The starting design was a nanobody modelled against the proteolytic subunit of the ATP-dependent Clp protease from Enterobacterales, with all three CDR loops on the target.

Target sequence: MQHTINFSAAINQSTVNGLISNCLSAINQGASELVIHMSSPGGDLVSGFTAYHFLKSLPVQVHTHNLSNVESVANIIFLAGSKRTGTTGCRFLFHPFHWGLMGTSVDHTRVSEWSASLDNDLERYIDILESETDGLKSREDWKKIISSATIATATTAVEWGLMSAAENAKMPLAPGTYWGIMG

Starting nanobody: QVQLQESGGGLVQAGGSLRLSCTTSGFTGSINSMSWFRQAPGEEREFVGAIMLGVDMIYYADSVKGRFTISRDNAKNTFYLQMNSLKTEDTAVYYCAAFLRGGRFEPLKSYWGQGTQVTVSS

In silico complex, binder last:
Amino acid sequence: MQHTINFSAAINQSTVNGLISNCLSAINQGASELVIHMSSPGGDLVSGFTAYHFLKSLPVQVHTHNLSNVESVANIIFLAGSKRTGTTGCRFLFHPFHWGLMGTSVDHTRVSEWSASLDNDLERYIDILESETDGLKSREDWKKIISSATIATATTAVEWGLMSAAENAKMPLAPGTYWGIMG
Amino acid sequence: QVQLQESGGGLVQAGGSLRLSCTTSGFTGSINSMSWFRQAPGEEREFVGAIMLGVDMIYYADSVKGRFTISRDNAKNTFYLQMNSLKTEDTAVYYCAAFLRGGRFEPLKSYWGQGTQVTVSS
């Protein structure tokens, strides 16, 4: 039984908890495959890593499908699918990681801690990219792609191993097999 | 050779308890999740619960939540289902299953035990 989950949202703790809840509810209703339709501007890296590892651990087939744009952190959630596709017009956007500095002052130790955390997050992100694309691109290639704010077309995404094919999304016909994330 | 072996099934009175075990052997890759399923005669297979090993998260079907507990013993490669407050509706063949992710674009691999009968009498 195939269930479809729409994830058209920014990535944060609330939207990832919604994704998790819908996946588990669909499994409880007998889903043996989850198709996750994605469109996301990215968001919180920690929530993104959580979603990635959660999807990788599910006891069902996971198919991620890029409906339009999958950006930044959303790329790693998309990569959790063992089957990966997108529309012919879909795009994958890579760009540098950054933090917004809150408040008006920070000390040197705080800045150093944040820089080390960001470097660690970048390495984790690239680990996933390299692993999920079977090393078709080197780590240095990924660093350049990220630093250059690169947009991959559907054709490029297939060439890079991000997805297997471009195809139109299929909406489920059976009642109660569609789940949405509000956000 | 990959093998899953269930044990611990049997006859038990309603309100009683029973503990199922699932021993795994022969796996060459990391198991991503372990699950319990059950099937009553003439019914479709029903999800009971799972442990998602990558995130160390346990999830239960609504029909068994609060009565059943999943646990594991890594030293013995054994996955458990503790069933408490058993009801006649829990009568079924119980299966354990292991799920492994393959390489890029490969289907999820699943391995199933032969099942163990649980019968709950009134």
């Amino acid at each position: 039984m195939q269930h479809t989950i729409n994830f058209s949202a920014a990535i944060n703790q609330s939207t990832v908890n919604g994704l998790i809840s819908n996946c588990l509810s669909a499994i409880n209703q007998g889903a043996s495959e989850l198709v996750i339709h994605m469109s996301s501007p990215g968001g919180d890296l920690v929530s993104g890593f959580t979603a990635y590892h959660f999807l990788k651990s599910l006891p069902v087939q996971v198919h991620t499908h890029n409906l339009s744009n999958v950006e930044s952190v959303a790329n790693i959630i998309f990569l959790a699918g063992s089957k990966r596709t997108g529309t012919t017009g879909c795009r994958f956007l890579f760009h540098p990681f950054h933090w917004g500095l809150m408040g008006t002052s920070v000390d040197h130790t705080r800045v150093s801690e944040w820089s080390a955390s960001l470097d660690n997050d970048l390495e984790r992100y690239i680990d996933i990219l390299e692993s999920e694309t079977d090393g078709l691109k080197s780590r240095e290639d990924w660093k350049k792609i990220i630093s250059s704010a690169t947009i991959a077309t559907a054709t490029t995404a297939v060439e890079w191993g991000l997805m297997s094919a471009a195809e139109n999304a299929k909406m489920p016909l059976a009642p109660g097999t569609y789940w949405g994330i509000m956000g | 050779q990959v093998q899953l072996q269930e044990s611990g099934g049997g006859l038990v009175q309603a309100g009683g308890s029973l503990r199922l075990s699932c021993t795994t052997s022969g796996f060459t890759g990391s198991i991503n999740s372990m699950s319990w399923f059950r099937q009553a005669p003439g019914e479709e297979r029903e999800f009971v619960g799972a442990i998602m090993l990558g995130v160390d998260m346990i999830y239960y079907a609504d029909s068994v939540k609060g009565r059943f507990t999943i646990s594991r013993d890594n030293a013995k490669n054994t996955f458990y289902l503790q069933m408490n407050s058993l009801k006649t509706e829990d009568t079924a063949v119980y299966y354990c299953a292991a799920f492994l992710r393959g390489g890029r674009f490969e289907p999820l691999k699943s391995y199933w035990g032969q099942g163990t009968q649980v019968t709950v009498s009134s």

Residues are numbered sequentially along each chain, not by an antibody scheme. CDR1 and CDR2 lay against the target helix spanning Y52 to S57, and CDR2 also reached the helix carrying L24 and N28. CDR3 covered the target loop around P59 and extended to R84, D134 and M163. All structures and outcomes were computed, not measured, with each variant assessed from its predicted interface. Each was compared with the parent sequence, meaning the best design up to that point.

The CDR3 swap R104F ranked far lower than the starting design. The arginine had rested against target T133 and formed a salt bridge with D134, whereas the variant could not be placed reliably. Losing the charge pair may have mattered in this background.

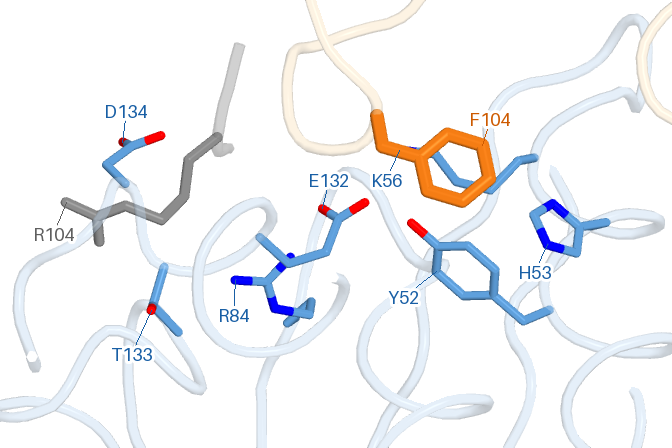
R104F overlaid on the parent's pose near target E132, T133 and D134, with the old side chain gray, the new one orange and target residues blue. In every panel, a dashed line is a polar contact in that particular model; the discussion ignores those that don't recur across predictions.

G54N, in CDR2, was computed to be unfavorable. The glycine backbone had hydrogen-bonded to target S57. With asparagine there was no dependable model of the complex, which left the cause unclear.

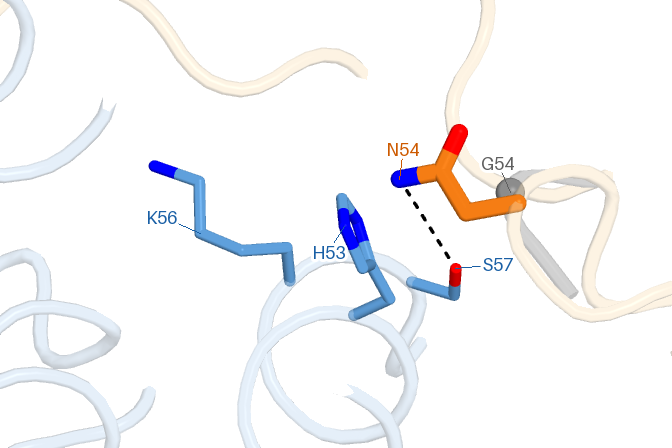
G54N beside target H53, K56 and S57.

A variant carrying E106Y in CDR3 ranked much lower. The glutamate had only grazed target S82, yet the tyrosine variant found no well-defined binding position. So marginal a contact does not explain the drop.

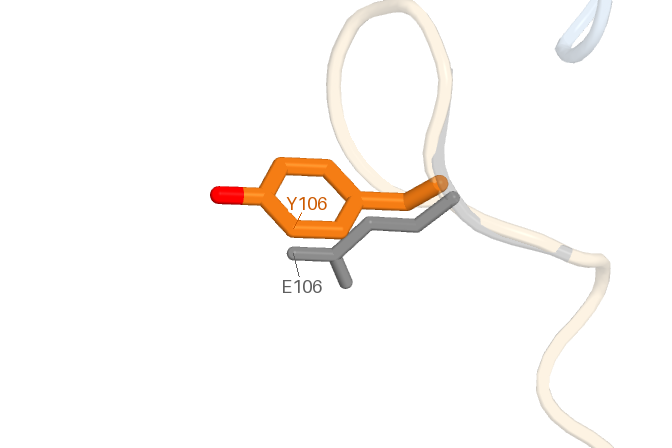
E106Y, with no target residue near enough to be drawn.

The CDR1 swap N32T ranked higher and became part of the parent sequence. Asparagine had hydrogen-bonded to the backbone of target K56, while the shorter, branched threonine merely brushed K56 and S57. Binder R101 also lost its bond to the backbone of target L58, so the contacts do not account for the gain.

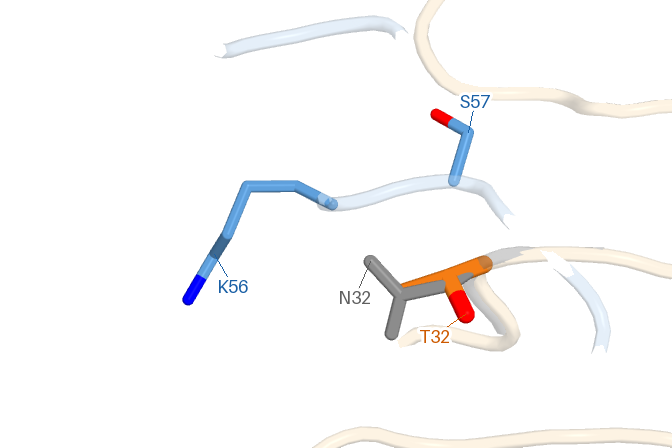
N32T next to target K56 and S57.

Together, V55I in CDR2 and E106L in CDR3 ranked lower. Isoleucine lay against target H53 and F54 as valine had, and position 106 still scarcely reached target S82. However, binder S33 lost its bond to the target S57 backbone, and binder M52 left target L24. The pair may have shifted the loops, though neither swap could be singled out.

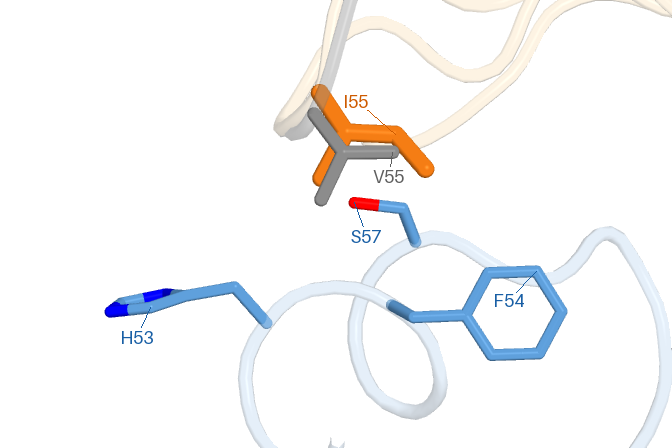
V55I with target H53, F54 and S57.

Combining S33L in CDR1 with M52L in CDR2 was computed to be strongly unfavorable. Serine had bonded to the backbone of target S57, and methionine had fitted against target L24 and S57; the variant had no reliable placement. Leucine offers neither serine's hydroxyl nor methionine's flexible reach, so either loss could have contributed.

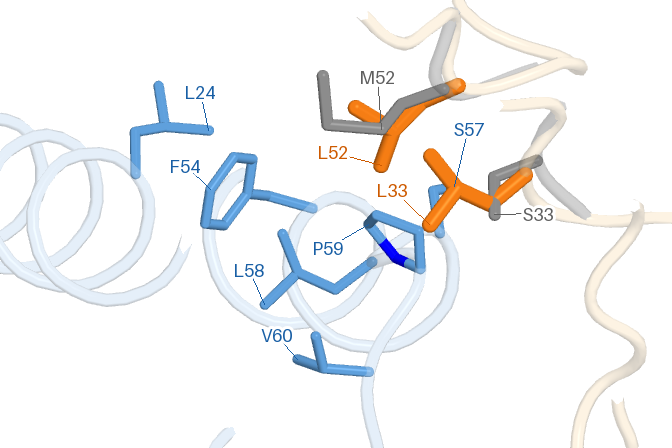
S33L and M52L overlaid on the parent's pose, near target L24, F54, S57 and P59.

M57L, in CDR2, left the ranking essentially unchanged and was not adopted. Both side chains packed against target F54, suggesting that this contact needed hydrophobic bulk more than methionine specifically.

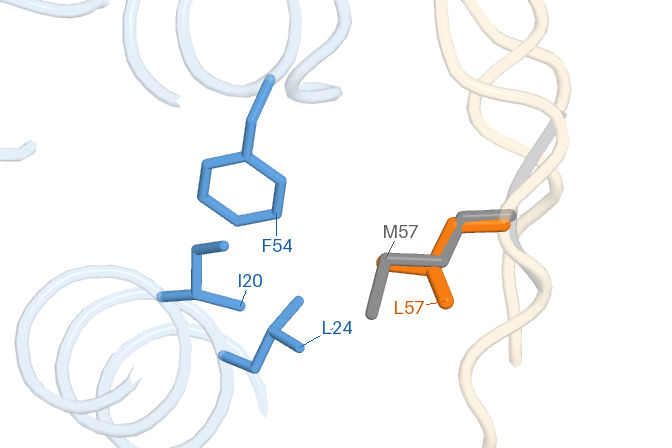
M57L among target I20, L24 and F54.

With F99Y in CDR3, the design ranked far lower. The phenylalanine ring had sat on target P59, a common aromatic and proline pairing, but adding a hydroxyl left the complex uncertain. The site may have lacked room or a polar partner for that group.

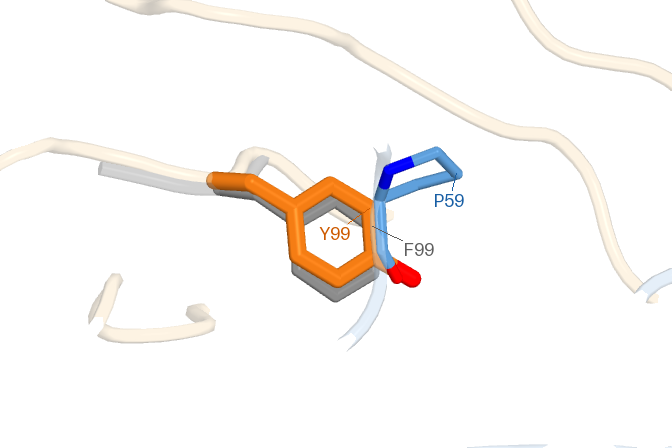
F99Y overlaid on the parent's pose beside target P59.

G54N, now tested in the parent sequence containing T32, ranked lower. This time the complex could be interpreted: asparagine leaned on target S57, but the backbone hydrogen bond that glycine made to that residue was gone. Its loss plausibly outweighed the added packing.

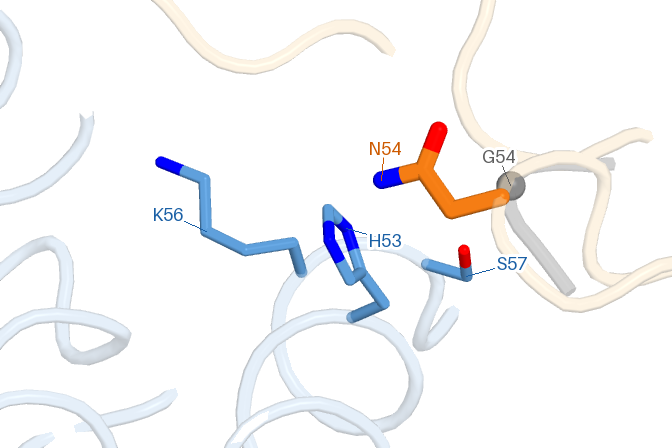
G54N and the neighboring target residues H53, K56 and S57.

The pairing of S35G in CDR1 with F99L in CDR3 was computed to be highly unfavorable. Both original residues had met target P59, the serine only faintly, and the variant yielded no trustworthy arrangement. Removing the ring may have thinned that packing, and glycine may have loosened the local structure, but these effects were not separated.

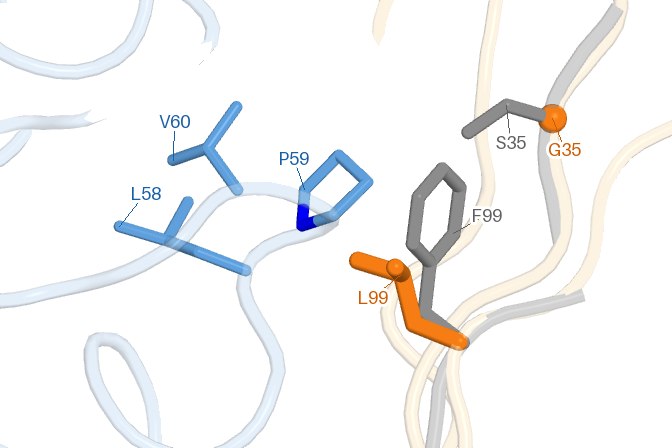
S35G and F99L overlaid on the parent's pose, with target L58, P59 and V60.

T32Q in CDR1 with F105Q in CDR3 ranked far below the parent sequence. T32 had made little contact, whereas F105 had packed against target R84, M163 and S164 and shared a backbone hydrogen bond with S82. The variant's position could not be resolved. Replacing a well-packed ring with a polar amide is a plausible cause, although T32Q may have shared in it.

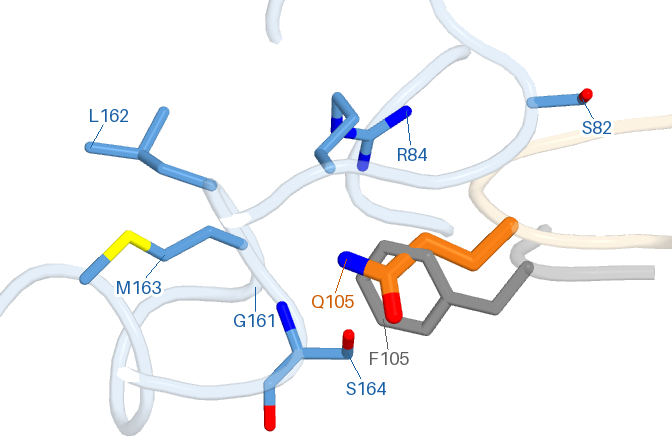
F105Q near target S82, R84, M163 and S164.

The CDR1 reversion T32N, accompanied by E106V in CDR3, ranked much lower. The replaced residues had only skimmed the target, T32 at K56 and S57 and E106 at S82, yet no convincing complex emerged. Because the variant amounted to the starting design plus E106V, valine was the likelier source of that uncertainty, perhaps through the shape of CDR3.

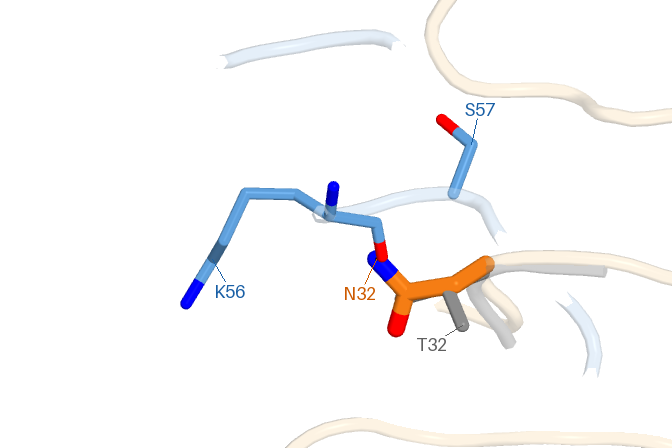
T32N beside target K56 and S57.

G103R, in CDR3, was computed to be favorable and was carried forward. Neither glycine nor arginine held a persistent target contact, so direct interactions did not explain the result. Arginine might have restricted the loop's flexibility or complemented the nearby acidic target residues.

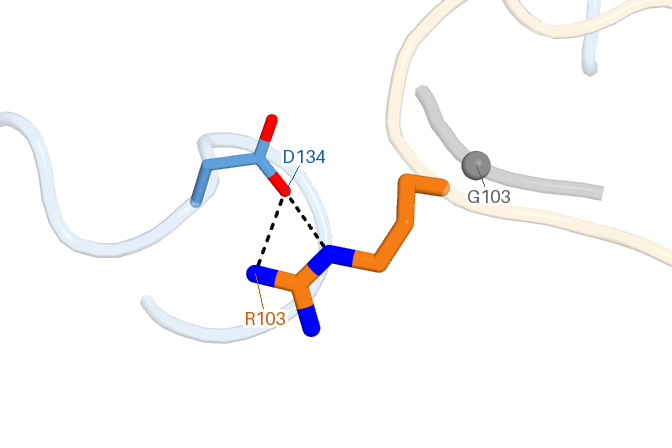
G103R with target D134.

A variant combining G54L in CDR2 with R104F in CDR3 ranked higher, and both swaps entered the parent sequence. L54 kept the backbone bond to target S57, which asparagine had lost, and added packing against K56 and S57. F104 gave up the salt bridge but spread across target E132, T133, D134 and G161, while its backbone bonded to R84 and E132. Nearby, binder R101 gained contact with target V62, binder G102 a backbone bond to target K56, and binder R103 contact with target S131.

CDR3 thus appeared to have settled differently. Since R104F alone had been strongly unfavorable in the starting design, its effect probably depended on T32, R103 or L54, and the gain could not be assigned to either new swap.

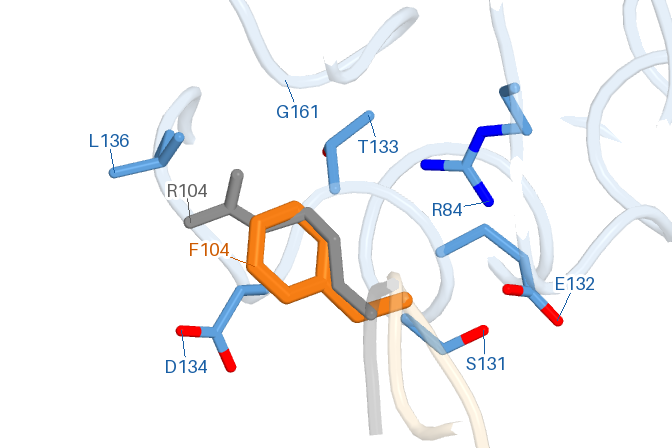
R104F among target R84, E132, T133, D134 and G161.

S33T, in CDR1, ranked far lower. The serine had bonded to the backbone of target S57, and the threonine variant could not be positioned with confidence. As threonine retains a hydroxyl, its extra methyl group may have crowded this site.

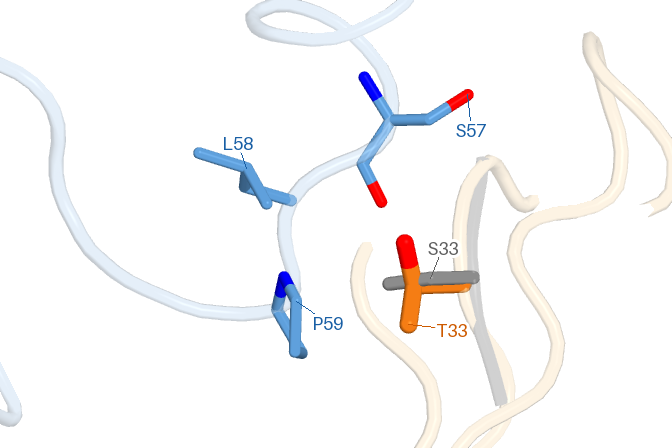
S33T overlaid on the parent's pose, by target S57, L58 and P59.

The CDR3 swaps R101Y and E106D were jointly computed to be very unfavorable. Arginine had bonded to the target backbone at L55, K56, L58 and V60. Tyrosine bonded at V60 and V62 instead, still packing against K56 and V62 and also reaching S82. Aspartate, like glutamate, hardly met target S82. Binder T32 gained a bond to target K56, and binder F104 reached target L136, but F104 lost its bonds to R84 and E132 and its packing on G161. A single hydroxyl probably could not replace arginine's spread of hydrogen-bond donors, though E106D may also have contributed.

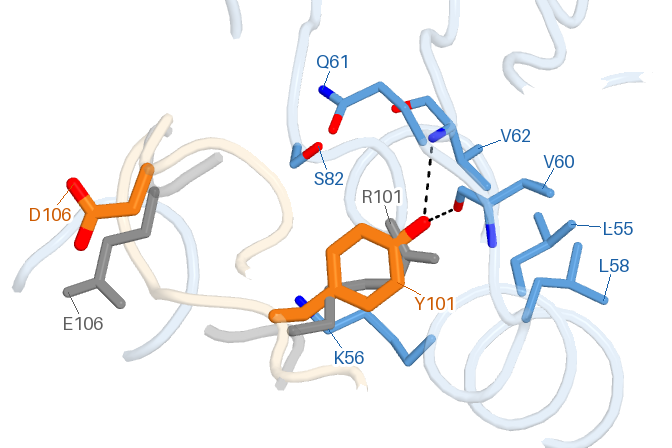
R101Y and E106D with target L55, K56, L58, V60, V62 and S82.

F105G, in CDR3, ranked much lower. Glycine made a backbone bond with target S82 but lost the ring's packing against R84, M163 and S164. Binder F104 picked up target K83, R84 and M163, while binder R101, G102 and R103 lost their respective contacts with target V62, K56 and S131. The F105 ring therefore seemed both to cover its own patch and to hold the loop in place.

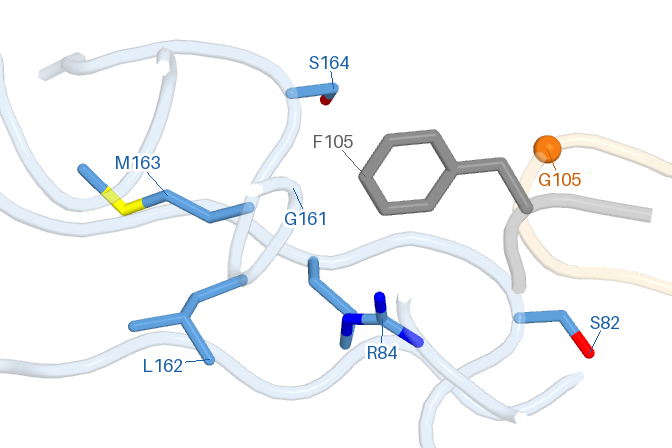
F105G facing target S82, R84, M163 and S164.

The best design overall carried N32T, G54L, G103R and R104F. It ranked far higher than the starting design, and its interface was predicted with confidence.

Final nanobody: QVQLQESGGGLVQAGGSLRLSCTTSGFTGSITSMSWFRQAPGEEREFVGAIMLLVDMIYYADSVKGRFTISRDNAKNTFYLQMNSLKTEDTAVYYCAAFLRGRFFEPLKSYWGQGTQVTVSS

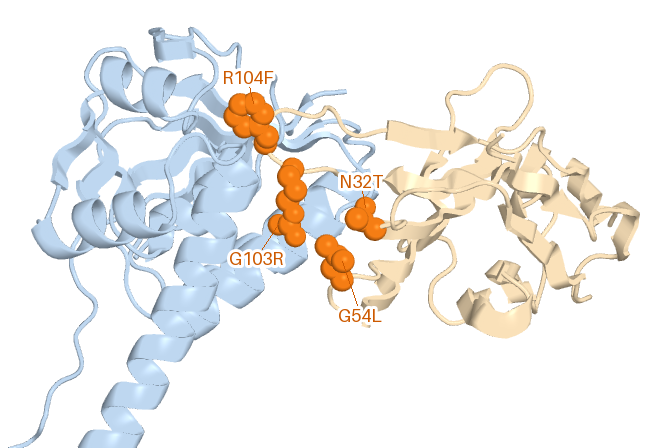
The whole final complex, with the target pale blue, the binder pale orange and side chains differing from the start as orange spheres.

Taken together, the predictions favored a binder that hydrogen-bonded to the target backbone where the Y52 to S57 helix ends, and packed nonpolar side chains around it. Binder S33 and R101 supplied those bonds, through a small hydroxyl and a long side chain rich in donors. In CDR2, M52, L54, V55 and methionine or leucine at 57 covered the target helices. In CDR3, phenylalanine was favored at 99, against target P59, and at 105, against target R84 and M163. Binder F47, Y59, D62 and L108 also made contacts but were never varied.

The predictions further favored T32 and R103, the latter forming a hydrogen bond with target Y52 and a salt bridge with E132 in the final model, despite the nearby positive charge of K56. F104 was favored only alongside T32, L54 and R103. They argued against enlarging binder S33, placing asparagine at 54, or altering the rings at 99 and 105. Every variant replacing R101 or E106 also ranked lower, although R101 was never changed alone and E106 made almost no contact with the target.